# A minibinder against a Geminocystis RelE/ParE toxin

An exposed phenylalanine sits at the heart of this site, on a helical face bordered by a β-strand. The target is a RelE/ParE family toxin from a Geminocystis type II toxin-antitoxin system, and the binder was an 82-residue helical miniprotein. All structures and binding effects described here were computed, and none was measured.

Target sequence: MSLLIRVSTKASQDLEDLFNYLARENESIAFKFFDSSRETIALLAKMPNLGKSCQIANPKLKGLRQYRFKGFNKFLVFYFVSDNLLIIVRVLQGNRDIETILNKE

Starting binder: NPEKRLKELIKKAKEAVKILKKALKSGSSIEKTKEIGFDFIFFLFEIKHFLKKNKGAVDPKKYKELKKLYKIMKKLIKEFQQ

Co-folded model of the target and the binder:
Amino acid sequence: MSLLIRVSTKASQDLEDLFNYLARENESIAFKFFDSSRETIALLAKMPNLGKSCQIANPKLKGLRQYRFKGFNKFLVFYFVSDNLLIIVRVLQGNRDIETILNKE
Amino acid sequence: NPEKRLKELIKKAKEAVKILKKALKSGSSIEKTKEIGFDFIFFLFEIKHFLKKNKGAVDPKKYKELKKLYKIMKKLIKEFQQ
């Protein structure tokens, strides 16, 4: 049994932006990133506790978890579970100021 | 081969639109409806990428057709994610 997957508008834009970023260098790698994204998010829908808990001050994101994409360890998916939904909040490079970005949510 | 890929994307997009419309009309469970929508998000981005890369480089009639299908898919997928 899997949670229902909901991709936020910002997370959808993040995925597209990262695809375009990768595709400027290598289109094949960008498509592999999308394959990894589908697989990783589907896995989290089955096993949502795989990700690490995030300590974020923003109360809207209580219970937030992070997980690295398979084969793309520079990129993190940020998500939480609410009402049988796996809610994908953001997809970000790990070298960014994650705390500042997520506190603006 | 961009012309061959264009024909493949049109075929797949037509199939995707059919599946999406059927799922919305049948009153499918929220679980099934959201799973279907998620599966097609990445295909939607692949179509967008093809259209950007091949503007003016492929048959204009088929290009226009794929662009129409893209817009329909985008609208339908948005309904599943809401």

The binder's second helix lay across the site, with its F42 and F45 against that phenylalanine, target F34. One end of the helix met the target's N-terminal strand, around I5, R6 and V7, and the other reached target F19 and E27. Each mutant was made from the best design so far, called the parent, and compared with it. Changes always refer to binder positions.

## The second helix and the C-terminal tail

I30->F/E46->Q/Q82->T was predicted to weaken binding. Binder E46 had rested against target F31, a contact that glutamine did not keep, and T82 gave up a faint touch on target R6. Position 30 made no lasting contact in either form. The loss at F31 may have mattered, but it was not tested alone.

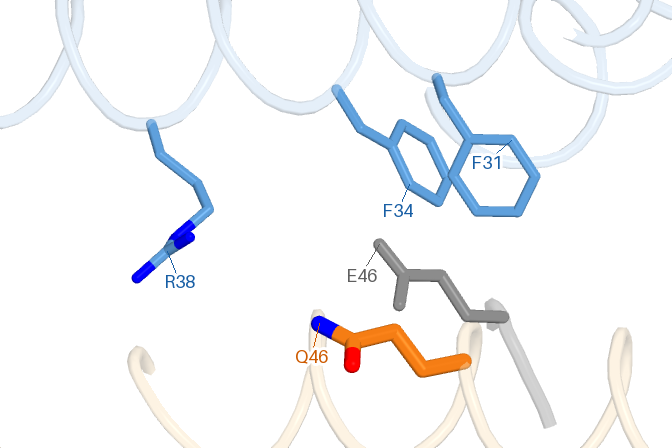
E46->Q beside target F31, F34 and R38, with the old side chain in gray, the new one in orange and target residues in blue. Here and below, any dashes link polar atoms that lie close in one sampled model; a bond that most other predictions lack is treated as absent in the text.

K34->D/F42->W/Q82->H scored below the parent and could not be placed on the target with confidence. Binder F42 had been seated among target L15, F34, S37 and R38, and binder K34 against target L4 and L85. Tryptophan may have been too bulky for that seat, though without a reliable model this remained a guess.

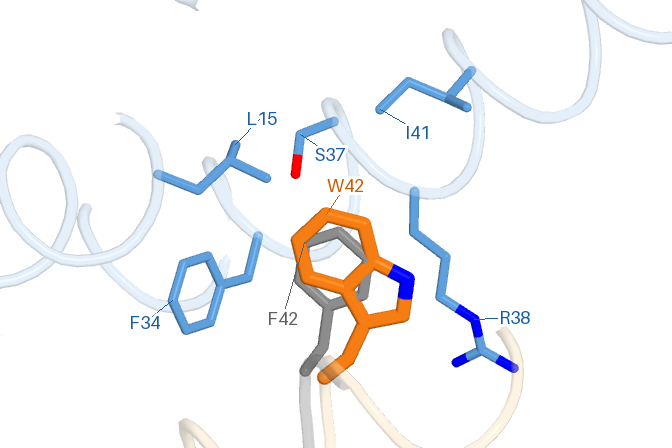
F42->W with target L15, F34, S37, R38 and I41.

For K34->E/F38->L/E46->V, the predicted effect was neutral. Binder E34 replaced a like-charge pairing with a salt bridge to target R6, and V46 touched target F31 and F34. However, L38 kept only target I41, where phenylalanine had also reached I5, V7 and R38. Gains and losses may have cancelled, and the starting design remained the parent.

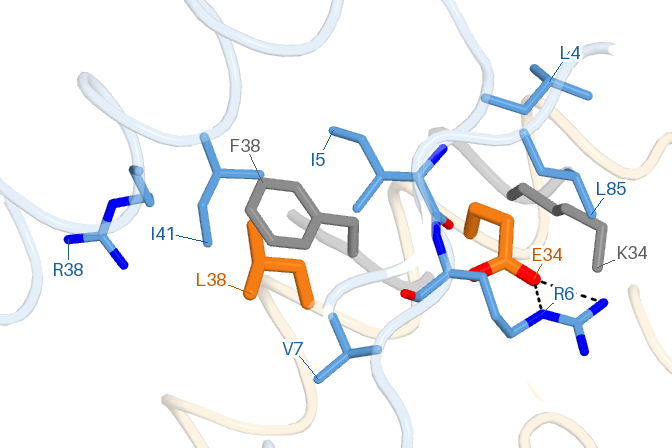
K34->E/F38->L near target I5, R6, V7, I41 and L85.

E35->Q/Q82->W was predicted to improve binding and became the parent. Binder Q35 met target I5, which glutamate had not reached. The tail had only brushed target R6, but W82 now lay against target S8, F80 and I87 and formed a backbone hydrogen bond with V7. Binder Q81 also gained a hydrogen bond to target S12. The large indole plausibly anchored the tail beside the strand, although Q35 may have shared the credit.

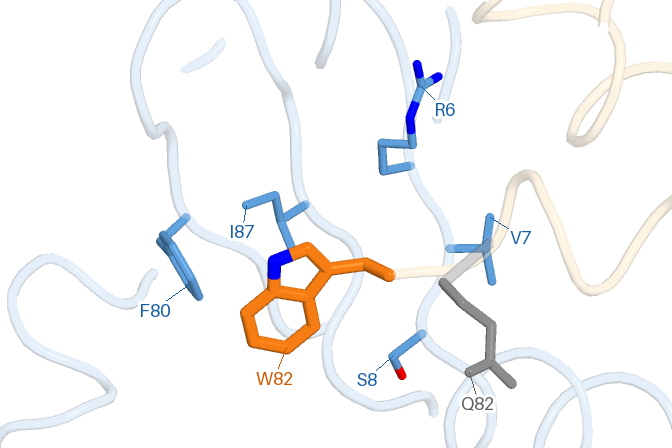
Q82->W with target R6, V7, S8, F80 and I87, the old binder laid onto the new pose.

## The middle of the helix and its flanks

F38->Y/F42->Q was predicted to be strongly deleterious, and no dependable pose emerged. The binder's two phenylalanines had covered a largely nonpolar stretch from target I5 and V7 to L15 and F34. Tyrosine preserves the ring, whereas glutamine replaces it with a polar amide, making position 42 the likelier cause.

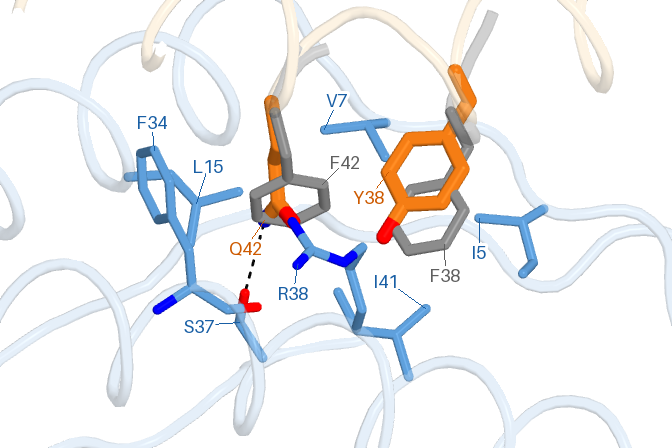
F38->Y/F42->Q with target I5, V7, L15, F34, R38 and I41.

Q35->R/E46->A was predicted to impair binding. Binder R35 left target I5 and only grazed S2, while A46 still touched target F31. Binder W82 lost its backbone bond to target V7 and its contact with S8, so the cost may have come from loosening the strand side of the interface.

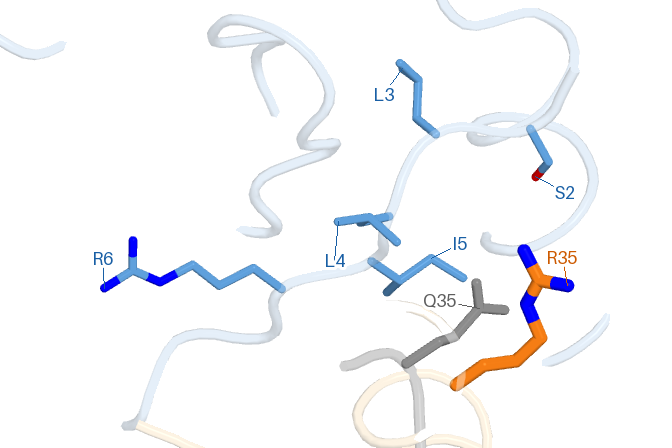
Q35->R beside target S2, L4, I5 and R6.

The single change I41->Q scored below the parent. Binder I41 had leaned on target V7, whereas glutamine made only a glancing contact with S12. The hydrogen bonds from binder Q81 to target S12 and from W82 to V7 also disappeared. A nonpolar side chain here probably both covered V7 and helped seat the tail.

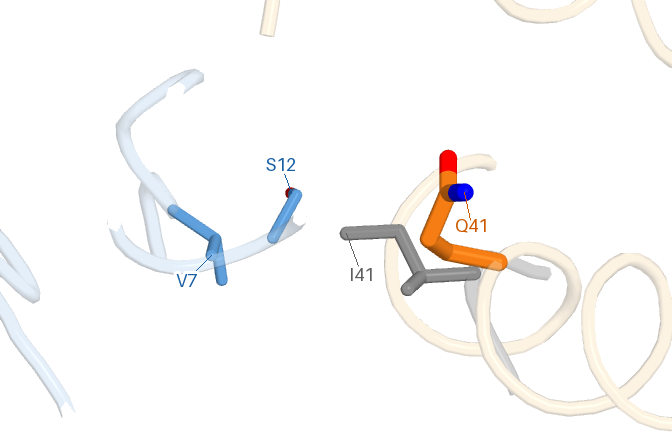
I41->Q next to target V7 and S12.

K32->N left predicted binding essentially unchanged and was not kept. The lysine had scarcely reached target L4, and asparagine made no stable contact, as expected of a position outside the main interface.

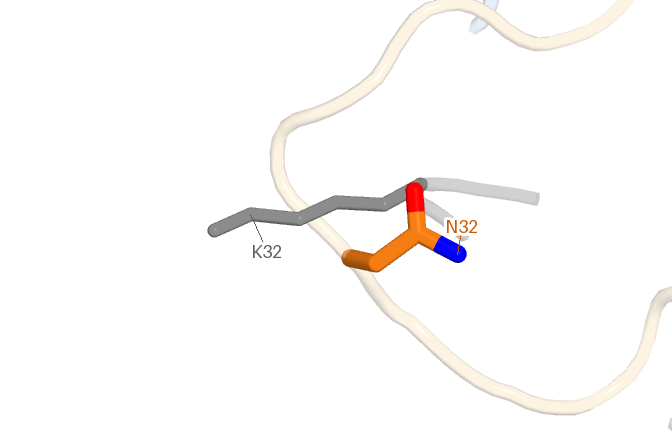
K32->N, with no target residue near enough to be drawn.

F38->Y/H49->Y was predicted to strengthen binding, and both changes were carried forward. Binder Y38 retained target I5, V7 and I41 but lost R38. Like the histidine, Y49 touched target F19 and hydrogen-bonded to E27, and it traded F31 for A23. Binder Q81 gained a backbone hydrogen bond to target R6. Neither tyrosine was isolated, but the tolerance of Y38 here pointed further to Q42 as the problem in the earlier pair.

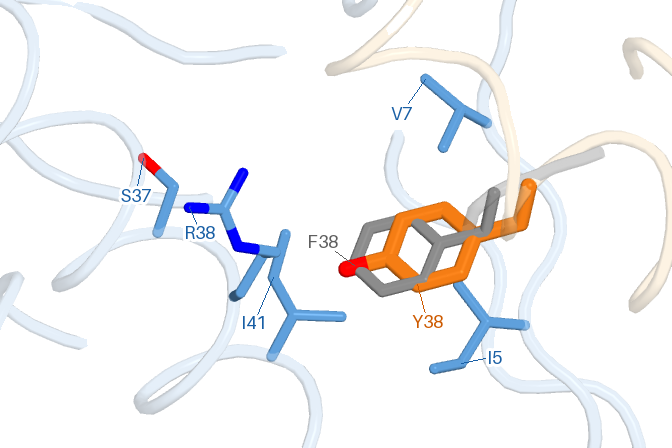
F38->Y among target I5, V7, S37, R38 and I41.

## The strand edge and the helical face

On its own, K34->Y was predicted to improve binding greatly, giving a new parent. The lysine had held a positive charge close to target R6. Tyrosine instead lay along that arginine, hydrogen-bonded to it and reached target L85. Binder E31 also picked up L85, and Q81 added contact with target V7 and a hydrogen bond to T9. The gain probably combined relief of charge repulsion with the broad surface that a ring offers to arginine and leucine.

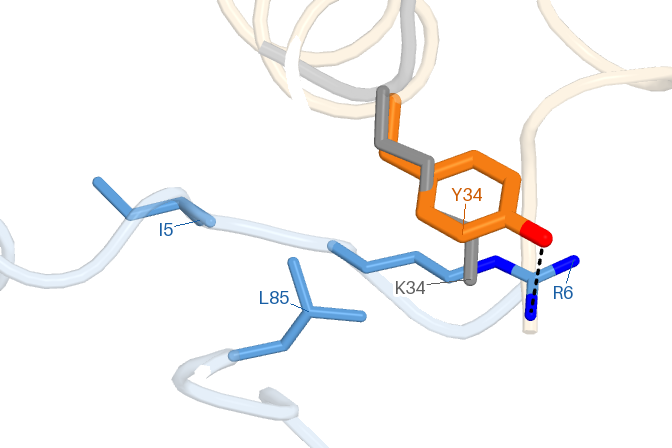
K34->Y with target I5, R6 and L85.

E31->N/Y38->E/Y49->F scored far below the parent. Binder N31 kept target L4 but lost L85, and E38 held only I5, leaving target V7 and I41. Binder F49 kept the tyrosine's contacts and added target A23. The backbone bonds that binder F80 and Q81 made to target R6 in the parent were lost. A carboxylate on the nonpolar patch under position 38 seemed the most likely fault.

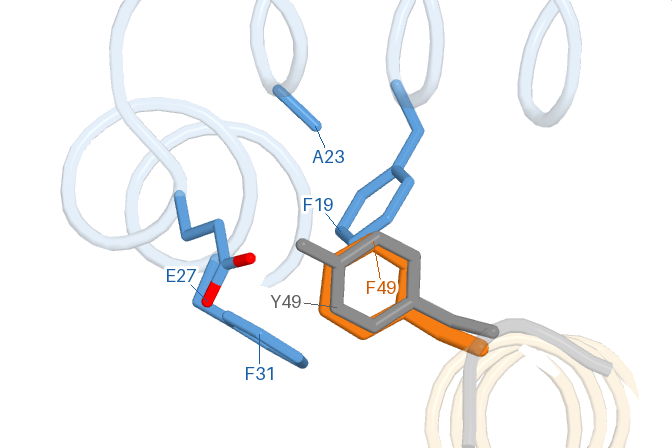
Y49->F with target F19, A23, E27 and F31.

A large drop in binding was predicted for E31->A/Y34->R/F45->M. Binder M45 reproduced the phenylalanine's contacts with target S12, L15, E16 and F34. By contrast, A31 and R34 were left with marginal contacts, neither reaching target L85, and the tail again lost its bonds to target R6. Replacing the ring at 34 with a positive charge probably did much of the damage.

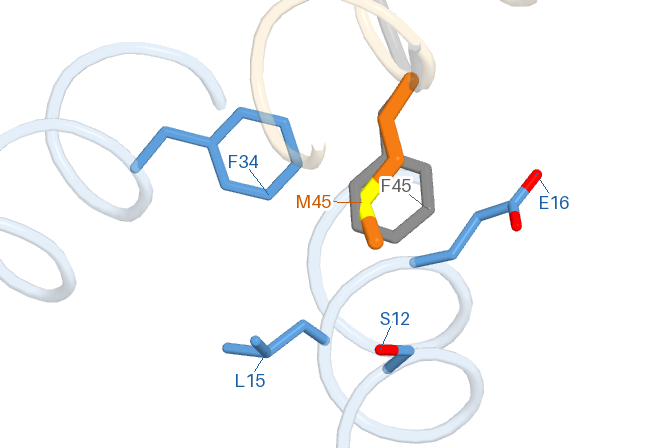
F45->M against target S12, L15, E16 and F34.

F42->Y/Q81->H was predicted to weaken binding sharply. Binder Y42 kept all the phenylalanine's partners and added a hydrogen bond to target S37. H81, however, made no lasting contact, where glutamine had bonded to target R6, T9 and S12, and W82 lost its backbone bond to V7. The contacts implicated the tail, though a cost for burying the new hydroxyl could not be excluded.

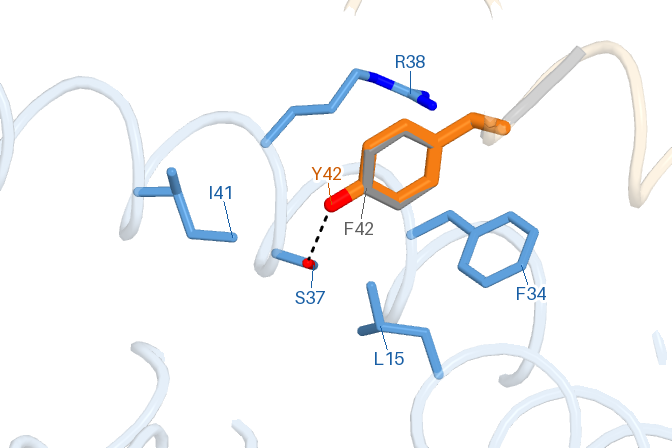
F42->Y among target L15, F34, S37, R38 and I41.

E46->F/K78->M was predicted to be deleterious. Binder F46 touched target F31 just as glutamate had, gaining no new partner. M78 lost the lysine's slight contact with target T9, and the tail's hydrogen bonds to target R6 and from Q81 to T9 were lost. The local contacts did not explain why the tail loosened.

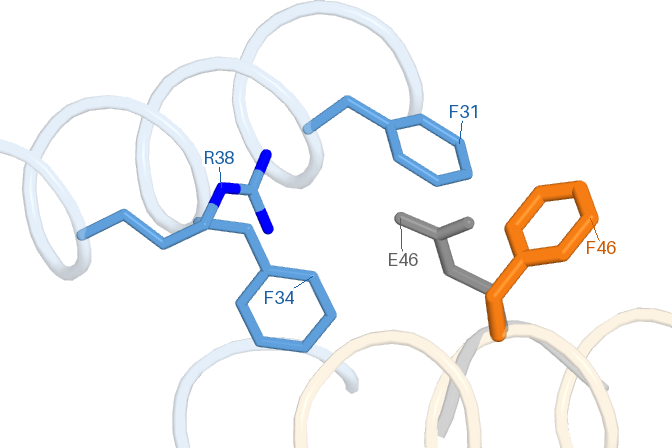
E46->F near target F31, F34 and R38.

E46->N/Y49->W scored level with the parent and was set aside. Binder W49 kept target F19, E27 and F31, added A23 and hydrogen-bonded to E27. N46 only skimmed target F31 and F34, having weakened the glutamate's contact with F31. This end of the site appeared to have room for a larger ring, with no net benefit in this pairing.

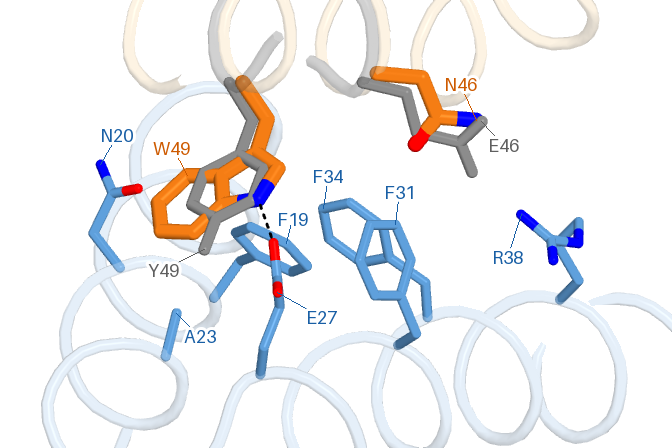
E46->N/Y49->W with target F19, A23, E27, F31 and F34.

## Side chains around target S12 and the strand

Y34->K/F45->Y was predicted to impair binding severely. Binder K34 restored the like-charge pairing with target R6 and lost L85, while Q81 came away from target R6 and V7. Y45 gained hydrogen bonds to target S12 but left L15. Since the change at 34 reversed a large predicted gain, it could have explained the result alone, leaving the worth of Y45 uncertain.

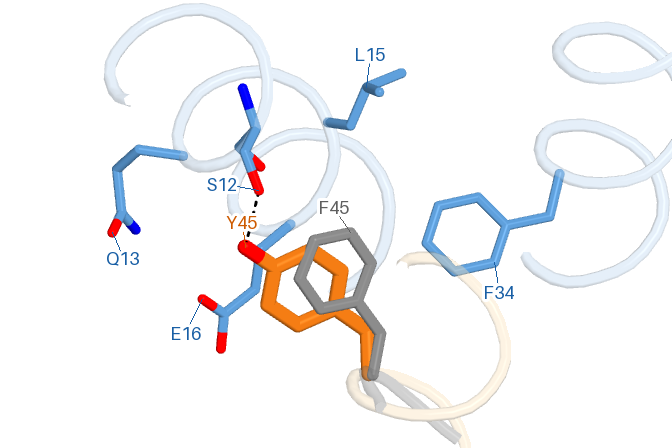
F45->Y beside target S12, L15, E16 and F34.

F45->V/Q81->T was predicted to be neutral, so the parent stayed. Binder V45 kept target E16 and F34 and exchanged S12 and L15 for F19. T81 retained contact with target V7 and a hydrogen bond to T9, but lost the bonds to R6 and S12. Binder W82 moved its backbone bond from target V7 to T9. Position 45 apparently did not need a ring, and the tail could attach in more than one way.

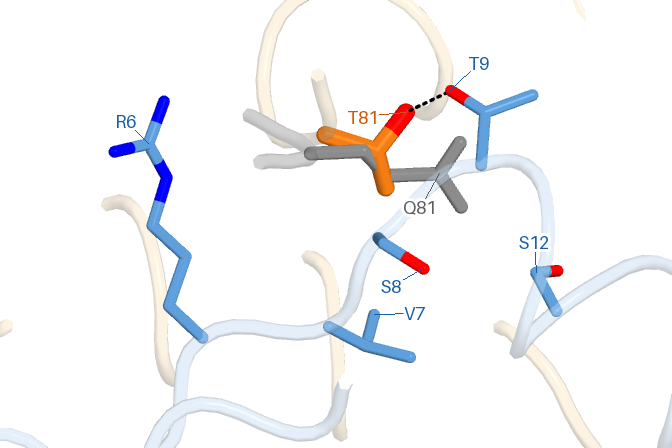
Q81->T with target R6, V7, S8, T9 and S12.

Y34->T/Y38->E/Q81->Y fell far below the parent in predicted binding. Binder T34 lost target R6 and L85, E38 again kept only I5, and Y81 made faint contacts in place of the glutamine's hydrogen bonds. A new salt bridge from binder E46 to target R38 did not compensate. All three changes stripped contacts from the strand side, so none could be singled out.

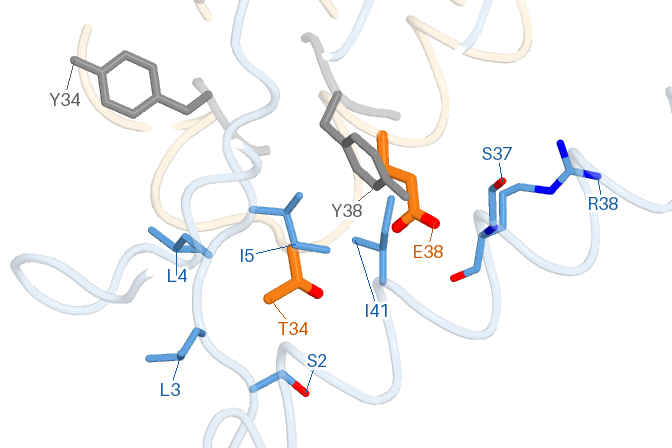
Y34->T/Y38->E near target L4, I5, R38 and I41.

E31->P/I41->L/F45->I was predicted to be beneficial and was kept. Binder L41 held target V7 and added S12, while I45 gave up S12 for F19 and retained L15, E16 and F34. P31 kept target L85 but not L4, and proline is often tolerated at the start of a helix. The two aliphatic side chains may have fitted the helical face better, though none of the three changes was isolated. The gain came despite binder Y34 losing its hydrogen bond to target R6 and Y38 losing V7.

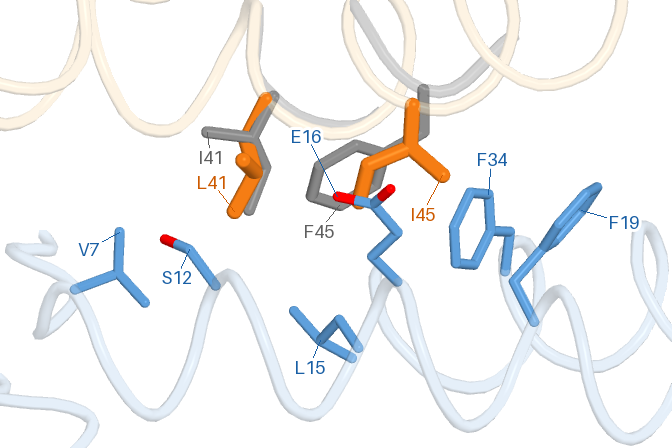
I41->L/F45->I with target V7, S12, L15, E16, F19 and F34.

## The whole interface

That last mutant was the best overall, with a confidently modelled interface and far better predicted binding than the start. It carried E31->P/K34->Y/E35->Q/F38->Y/I41->L/F45->I/H49->Y/Q82->W.

Final binder: NPEKRLKELIKKAKEAVKILKKALKSGSSIPKTYQIGYDFLFFLIEIKYFLKKNKGAVDPKKYKELKKLYKIMKKLIKEFQW

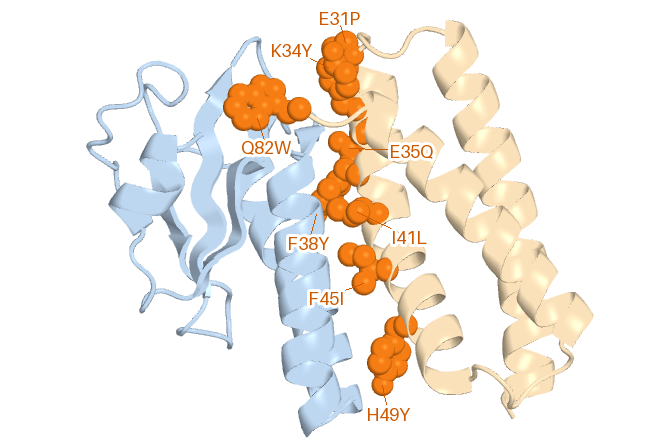
The final complex, with the target in pale blue, the binder in pale orange and side chains that differ from the start as orange spheres.

At the centre, the predictions favored a nonpolar core: phenylalanine at binder 42 against target L15 and F34, an aromatic ring at 38 over target I5 and I41, leucine or isoleucine at 41 on target V7, and a hydrophobic side chain, not necessarily aromatic, at 45. Toward target F19 and E27, they favored an aromatic residue at 49, with binder K48 and K53 forming salt bridges to target E16 and E27. No mutant that replaced binder E46 scored above its parent.

Along the strand, the best-supported preference was tyrosine at binder 34, against target R6 and L85. The favored designs also had Q35 bonded to the backbone of target I5, a polar side chain at 81 bonded to target T9, and W82 against target F80 and I87, with the tail's backbone paired to the strand.

The predictions argued against a positive charge at binder 34 and glutamine at 41. Less directly, from mutants with several changes, they disfavored glutamate at 38, any replacement tried for F42, and rings at 81. Many of the poorer mutants lost the tail's backbone bonds to target R6 or V7, and an added hydrogen bond or salt bridge elsewhere did not rescue them.